# A nanobody against a TfoX C-terminal domain

The surface this nanobody covers is a mostly helical patch, mixing leucines with polar and charged side chains, on a TfoX C-terminal domain-containing protein from Planctomycetota. Every structure and every verdict on binding here comes from computation, not from experiment.

Target: MLTWACVGESSMSSKIRMLRNIGPLSSRWLRDAGLIFVDQLRSLGPVAVYQLLQSKGYPVSRNLLWALAAGLQDRDWRELTLDEKSQLEKQLLE

Starting nanobody: QVQLQESGGGLVQPGGSLRLSCAASGTGAILLNMGWYRQAPGKERELVASIILDERIRYAESVEGRFTISRDNVKNTLYLQMNSLKPEDTAMYYCRDRARNSWGQGTQVTVSS

Predicted starting complex, target first:
Amino acid sequence: MLTWACVGESSMSSKIRMLRNIGPLSSRWLRDAGLIFVDQLRSLGPVAVYQLLQSKGYPVSRNLLWALAAGLQDRDWRELTLDEKSQLEKQLLE
Amino acid sequence: QVQLQESGGGLVQPGGSLRLSCAASGTGAILLNMGWYRQAPGKERELVASIILDERIRYAESVEGRFTISRDNVKNTLYLQMNSLKPEDTAMYYCRDRARNSWGQGTQVTVSS
Repeated sequence: MLTWACVGESSMSSKIRMLRNIGPLSSRWLRDAGLIFVDQLRSLGPVAVYQLLQSKGYPVSRNLLWALAAGLQDRDWRELTLDEKSQLEKQLLE
Repeated sequence: QVQLQESGGGLVQPGGSLRLSCAASGTGAILLNMGWYRQAPGKERELVASIILDERIRYAESVEGRFTISRDNVKNTLYLQMNSLKPEDTAMYYCRDRARNSWGQGTQVTVSS
């Protein structure tokens, strides 16, 4: 059972709807934008994903940016430090 | 973890062409948010072209119309086709995975008579 639990969790965590910190609404927006798998989010980065949704007219907030960044690291969004949030803010201005 | 390696640089005369390649290696490498940058001696590294998905392609004003960025997802390779090259294009060219902030080692492009 240990091997199945590890494989099952890895397999299920490959889809965005299962990503930590991502709720049903955000999951729907991402899916409607063509983003289904976590590897797509990893390859875009949380800032590019946030900006993509923003450019498509979704009413995103900074909480979504935090949720994406933390979720991709398998962390609770409340664990992001002020320095980490500041770095994400700087990437938005690029 | 993605490793990037540029190739295709060299010496070319003004008006010539070069195609740069950036090969990505690493398990499951996906090149969705990528860019080409360049740095001439004594200058800051500058964005030349970027591509996000197949939807958002941007070029520096100085290269627009002459350079074309493209991506081959089967080969995991990013390209920069450089046409009508000018001496001002002389620089070290770098590939970057902008999502992971990973850089290649660079390939030199020298445009000289």

Residues are numbered sequentially along each chain, not by an antibody scheme. Edits are always to the binder, and each design is built on and compared with the reference, the best design so far.

1. What does Arg56Ile do in CDR2? It is predicted to boost binding. The arginine has no steady partner, whereas isoleucine lies against target Gln51, Leu52 and Ser55, and binder Glu55 now reaches Leu52 too. A compact hydrophobic side chain probably suits this helix face better than a long, charged one. This design becomes the reference.

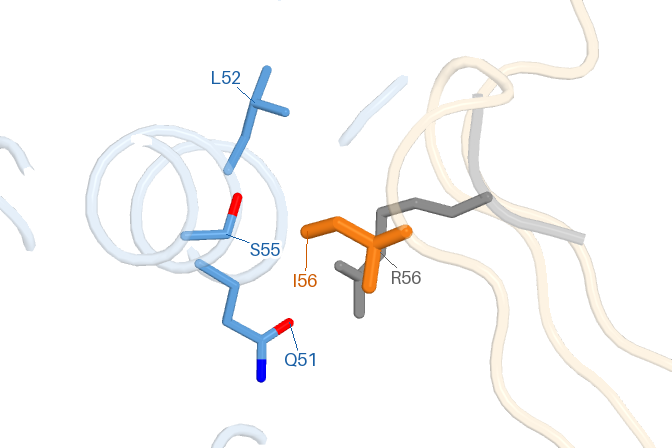
Arg56Ile beside target Gln51, Leu52 and Ser55, with the old side chain gray, the new one orange and target residues blue. Only one of the repeated predictions is pictured each time, with dashes for its possible hydrogen bonds; a bond that most other predictions lack is treated as absent in the text.

2. How does Ile30Arg + Leu53Met, spanning CDR1 and CDR2, fare? It ranks higher, and both edits carry forward. Ile30 only grazes target Ser43, while arginine rests on it and forms a salt bridge with target Asp39. Met53 keeps target Leu44 and trades Leu52 for Leu35, and binder Leu32 gains target Gln40. Charge pairing and flexible hydrophobic packing could each contribute.

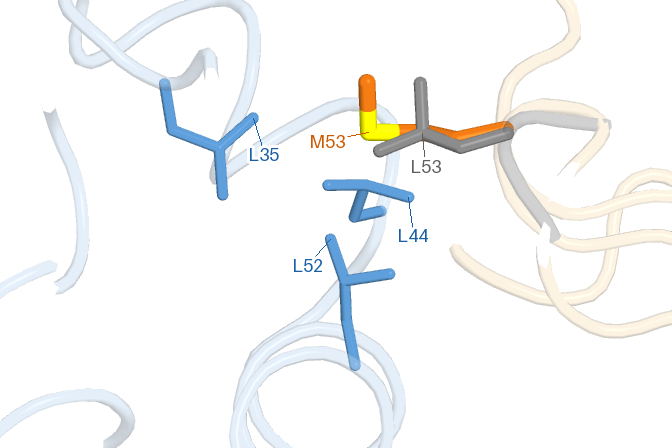
Leu53Met with target Leu35, Leu44 and Leu52.

3. What follows from Leu32Met + Ile52Leu + Glu55Phe? The design falls far behind in the prediction. Met32 keeps target Ser43 but loses Gln40 and Leu44, and the new leucine leaves target Ala48. Phenylalanine, being uncharged, forfeits Glu55's salt bridge to target Lys56 and finds no stable partner. The bridge from Arg30 to target Asp39 also goes, and no single edit can be blamed.

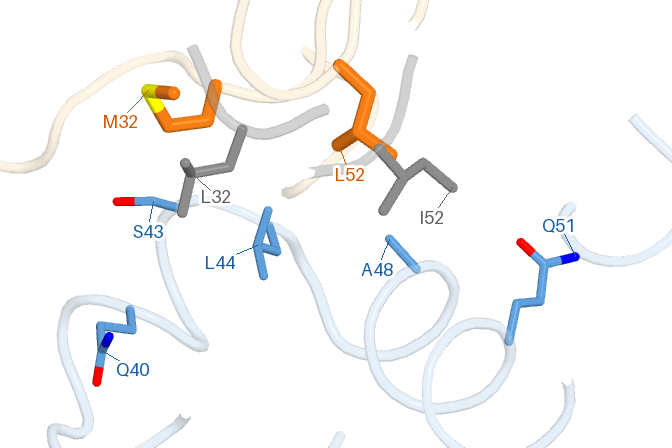
Leu32Met and Ile52Leu with target Gln40, Ser43, Leu44, Ala48 and Gln51.

4. Does Arg58Leu, in CDR2, change the ranking? Yes, it ranks lower. Arginine donates a hydrogen bond to the backbone of Glu94, the target's last residue. Leucine's side chain cannot do this and makes no lasting contact, which likely explains the drop.

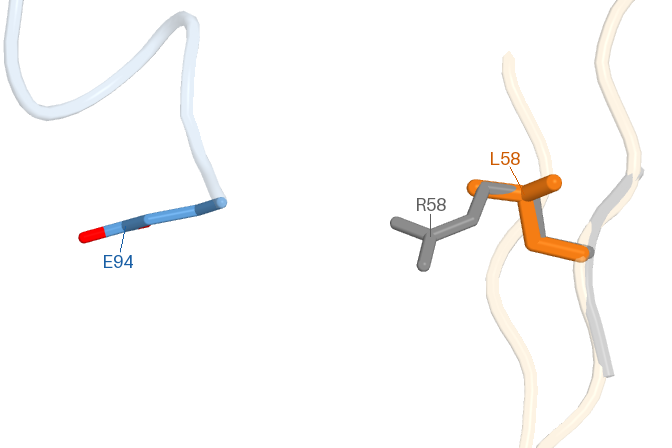
Arg58Leu with target Glu94.

5. Where does Leu32Gln + Asn33Val + Ile56Trp land? It comes out behind in the prediction. Gln32 hydrogen-bonds to target Ser43 but loses Gln40. Val33 touches target Leu44 and Ala48, yet lacks asparagine's hydrogen bond to the Leu44 backbone. Trp56 exchanges target Gln51 and Ser55 for Leu52, and Arg30's salt bridge breaks. The new contacts, including one from binder Arg98 to target Gln51, apparently fail to compensate.

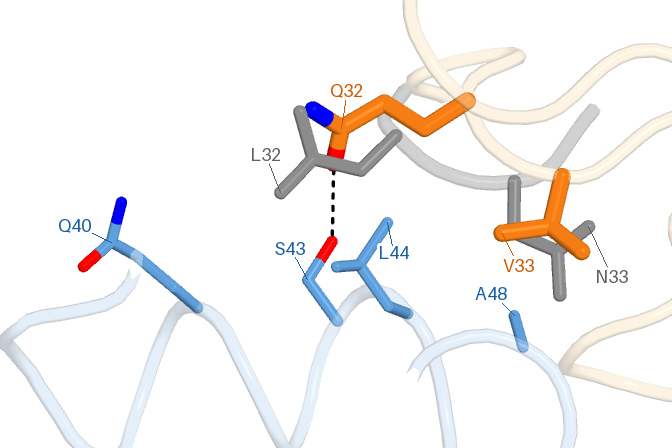
Leu32Gln and Asn33Val with target Gln40, Ser43, Leu44 and Ala48.

6. What about Asn33Trp + Met53Ile + Ala99Val, one edit in each CDR? This design is predicted to bind far more weakly, and its pose shifts. Trp33 gives up the backbone hydrogen bond to sit on target Val47 and Ala48, while Ile53 swaps target Leu35 for Trp4. Val99 only brushes target Ser43 and Leu44, where alanine nestles, and Arg30 loses its salt bridge. Added bulk at 33 and 99 may displace the binder.

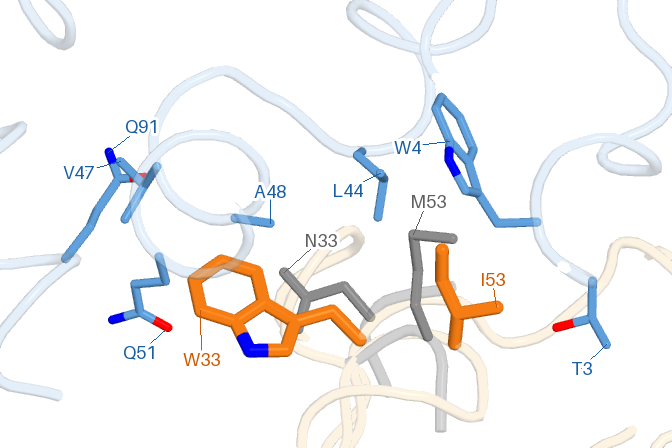
Asn33Trp and Met53Ile with target Thr3, Trp4, Leu44, Val47, Ala48, Gln51 and Gln91.

7. How does Arg30Phe + Leu32Gly + Ile52Leu compare? It ranks far lower. Phe30 cannot pair with target Asp39, and Gly32 bonds to target Ser43 through its backbone but has no side chain to cover Gln40 and Leu44. The new leucine touches target Leu44 and Ala48. The binder moves, and Glu55 parts from target Leu52 and Lys56, suggesting that the losses spread across the interface.

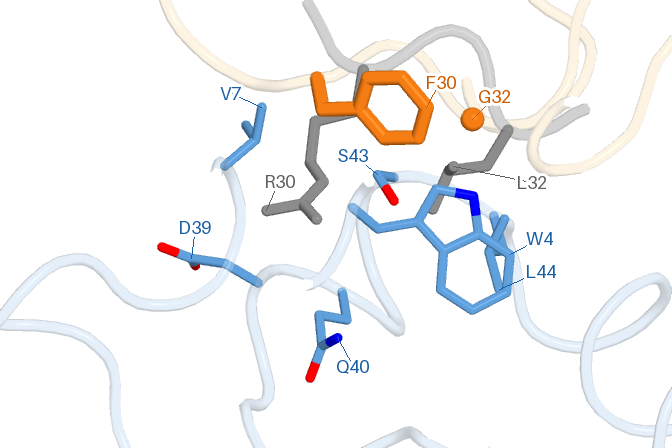
Arg30Phe and Leu32Gly with target Trp4, Val7, Asp39, Gln40, Ser43 and Leu44.

8. What is the effect of Met53Leu + Ile56Tyr + Ile57Ala, all in CDR2? The set is predicted to diminish binding sharply. Leu53 keeps target Leu44 but misses Leu35, and Tyr56 keeps target Ser55 but misses Gln51. Position 57 has no steady contact either way. Over in CDR1, Arg30's salt bridge and Leu32's hold on target Gln40 disappear.

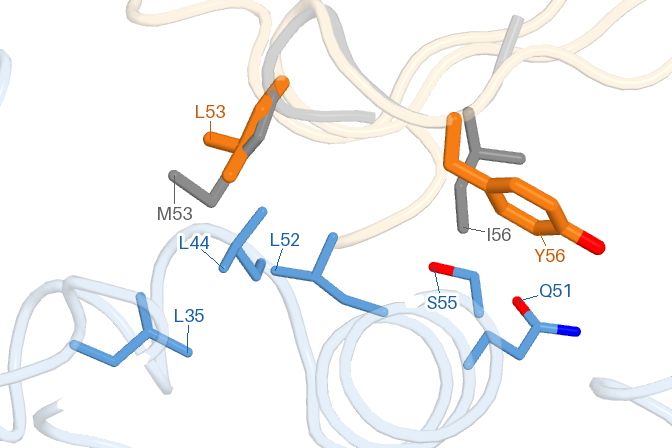
Met53Leu and Ile56Tyr with target Leu35, Leu44, Gln51, Leu52 and Ser55.

9. And Ile56Tyr by itself? It ranks far lower. Tyrosine touches target Gln51 and Ser55 just as isoleucine does, so local contacts do not explain the result. Farther away, Leu32 loses target Gln40, and Ala99 and Arg100 lose target Ser43. Perhaps the large ring tilts the binder.

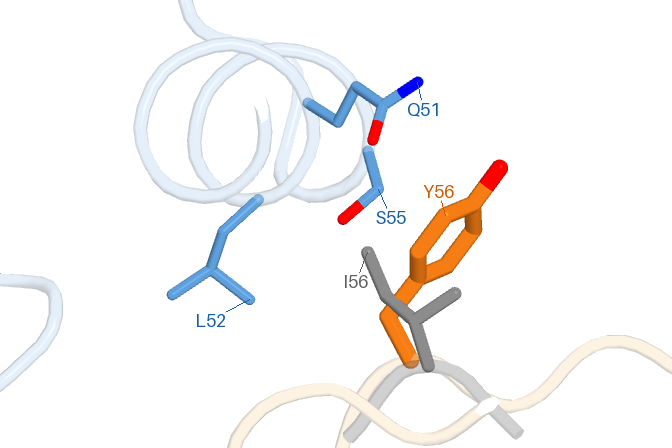
Ile56Tyr with target Gln51, Leu52 and Ser55.

10. What happens with Gly28Val + Asn33Thr + Ala99Phe? It comes out far behind in the prediction, with no reliable placement on the target, so new contacts cannot be read. In the reference, Gly28 skims target Ser43, Asn33 bonds to the Leu44 backbone, and Ala99 lies against both residues. Crowding or a lost hydrogen bond could be responsible.

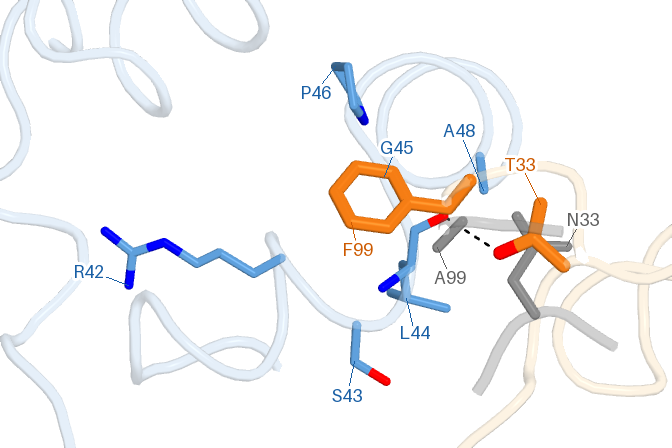
Ala99Phe and Asn33Thr with target Arg42, Ser43, Leu44, Gly45, Pro46 and Ala48.

11. How does Gly28His + Ala99Gly do? It ranks about level, and the reference stays. His28 finds no partner, and Gly99 lightly skims target Arg42 through Gly45. The backbones of binder Arg30 and Leu32 gain hydrogen bonds to target Ser43, perhaps offsetting the packing lost with alanine.

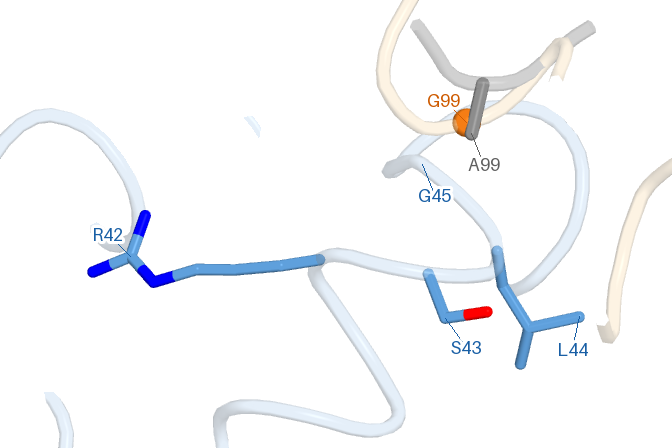
Ala99Gly with target Arg42, Ser43, Leu44 and Gly45.

12. What does Thr27Tyr + Ala99Gly + Arg100Tyr bring? It is predicted to bind more tightly and becomes the reference. Tyr100 replaces arginine's hydrogen bond to target Ser43 with packing against Arg42 and Ser43. Arg30 gains target Gln40, and Leu32's backbone bonds to Ser43. Position 27 makes no steady contact before or after. The ring at 100 is a plausible contributor, perhaps helped by glycine's small size, but it is not tested alone here.

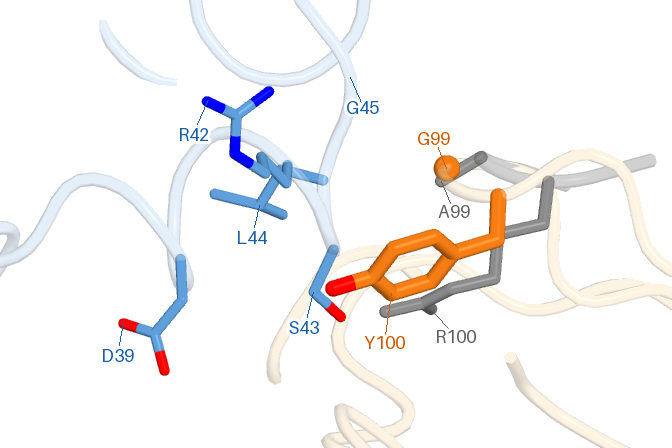
Ala99Gly and Arg100Tyr with target Asp39, Arg42, Ser43, Leu44 and Gly45.

13. Where does Asn33Leu + Arg96His rank? It ranks far lower, and no dependable pose emerges. Leucine lacks the amide with which Asn33 bonds to the backbone of target Leu44, a likely cost. Arg96 has no steady target contact, though it might support CDR3's shape.

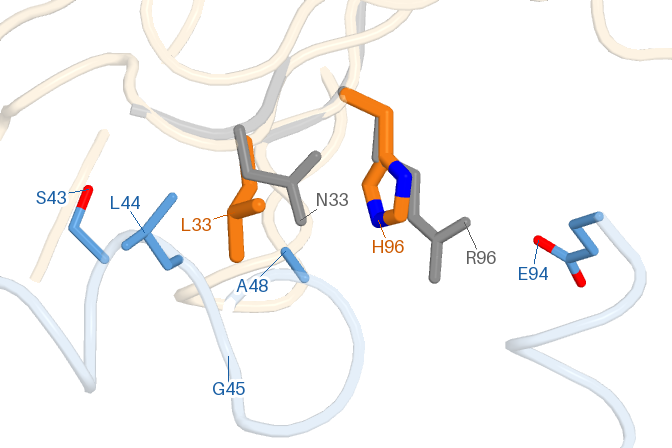
Asn33Leu and Arg96His, laid onto the earlier design's pose, with target Ser43, Leu44, Gly45, Ala48 and Glu94.

14. What comes of Leu31Ile + Tyr100Phe? Predicted binding is essentially unchanged, and neither edit is kept. Position 31 still just grazes target Ser43, though Leu32's backbone bond to it lapses. Phenylalanine covers target Arg42 and Ser43 as tyrosine does, suggesting that the hydroxyl is dispensable.

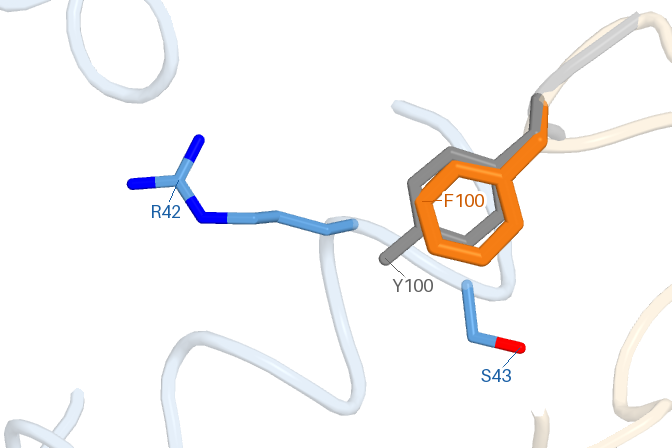
Tyr100Phe with target Arg42 and Ser43, the old binder laid onto the new pose.

15. How does Tyr100Asp perform in CDR3? It is predicted to bind more weakly. Aspartate loses the packing on target Arg42 and Ser43 and forms no salt bridge with that arginine. The site appears to reward a broad ring more than an opposite charge.

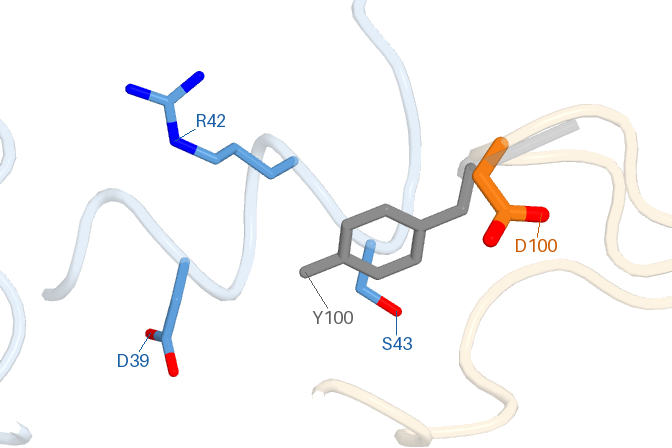
Tyr100Asp with target Asp39, Arg42 and Ser43.

16. What does Gly99Leu do next door? It ranks far lower, leaving the binder without a trustworthy pose. Glycine lies close along target Arg42 through Gly45, where there is probably no room for leucine. This fits the poor showing of the designs carrying valine or phenylalanine here.

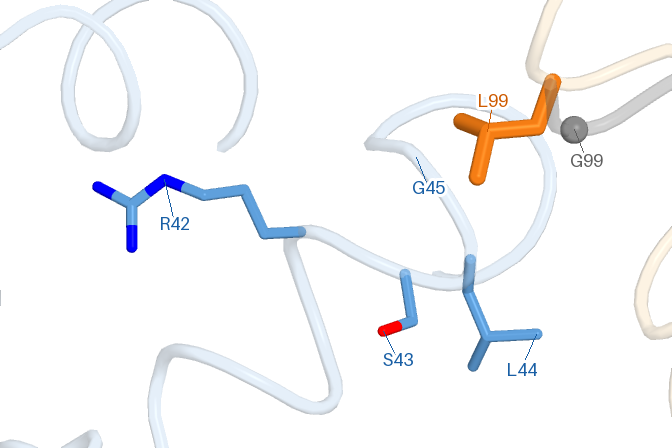
Gly99Leu with target Arg42, Ser43, Leu44 and Gly45.

17. How does Ile56Ser turn out? It is predicted to diminish binding. Serine loses touch with target Gln51 and Ser55, and binder Glu55 slips off target Leu52. A small polar group seems unable to fill the space that isoleucine occupies.

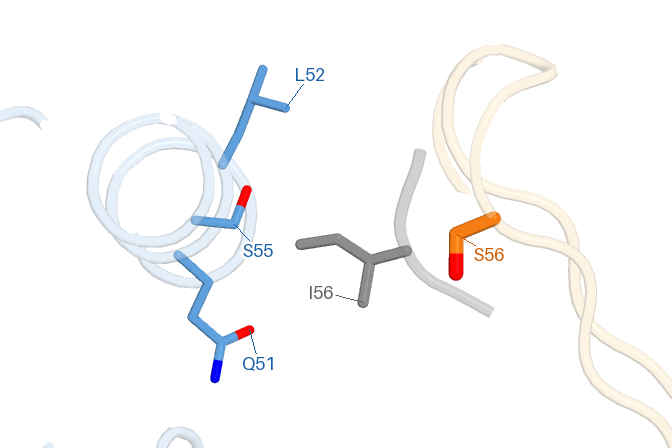
Ile56Ser with target Gln51, Leu52 and Ser55.

18. What results from Ile56Leu + Gly99Ile? The design comes out far behind in the prediction, and its placement is uncertain. Isoleucine probably crowds target Arg42 through Gly45, as leucine seems to. Whether Leu56 could preserve the packing on target Gln51 and Ser55 remains unknown.

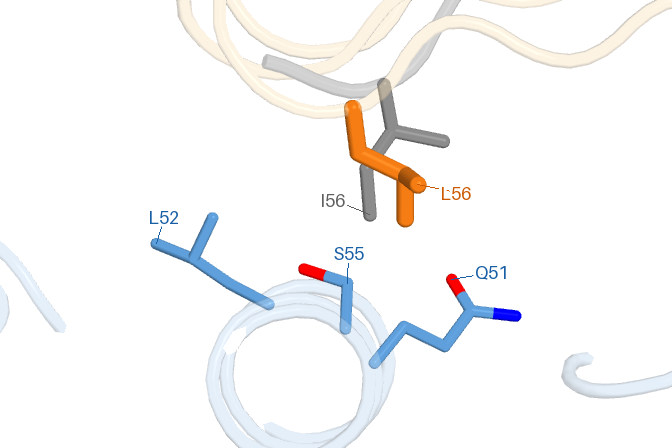
Ile56Leu with target Gln51, Leu52 and Ser55.

Design 12 is the best overall, carrying Thr27Tyr + Ile30Arg + Leu53Met + Arg56Ile + Ala99Gly + Arg100Tyr. It ranks far above the start, and its interface is predicted with confidence.

Final nanobody: QVQLQESGGGLVQPGGSLRLSCAASGYGARLLNMGWYRQAPGKERELVASIIMDEIIRYAESVEGRFTISRDNVKNTLYLQMNSLKPEDTAMYYCRDRGYNSWGQGTQVTVSS

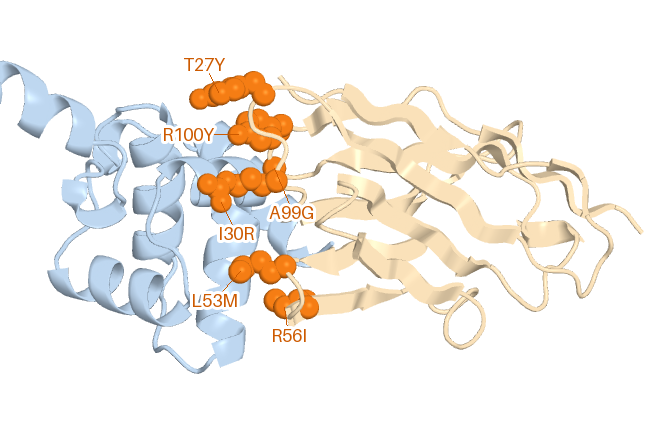
The final complex, with the target pale blue, the binder pale orange and side chains that differ from the start as orange spheres.

The predictions favor a binder that closely surrounds target Ser43 and Leu44. In CDR1, that means Arg30 paired with target Asp39, Leu32 across target Gln40, Ser43 and Leu44, and Asn33 bonded to the Leu44 backbone, although these positions are only ever edited alongside others.

In CDR2, they favor moderately sized hydrophobic side chains: Ile52 on target Ala48, Met53 among target Leu35, Leu44 and Leu52, and Ile56 on target Gln51 and Ser55. Binder Glu55 supplies a charge for target Lys56, and Arg58 is worth keeping. In CDR3, they favor glycine or alanine at 99 and an aromatic ring at 100 against target Arg42 and Ser43.

They weigh against bulk at 99, aspartate at 100, leucine at 58, and arginine, serine or tyrosine at 56. Every design that replaces Asn33 or loses the salt bridge to target Asp39 also ranks lower.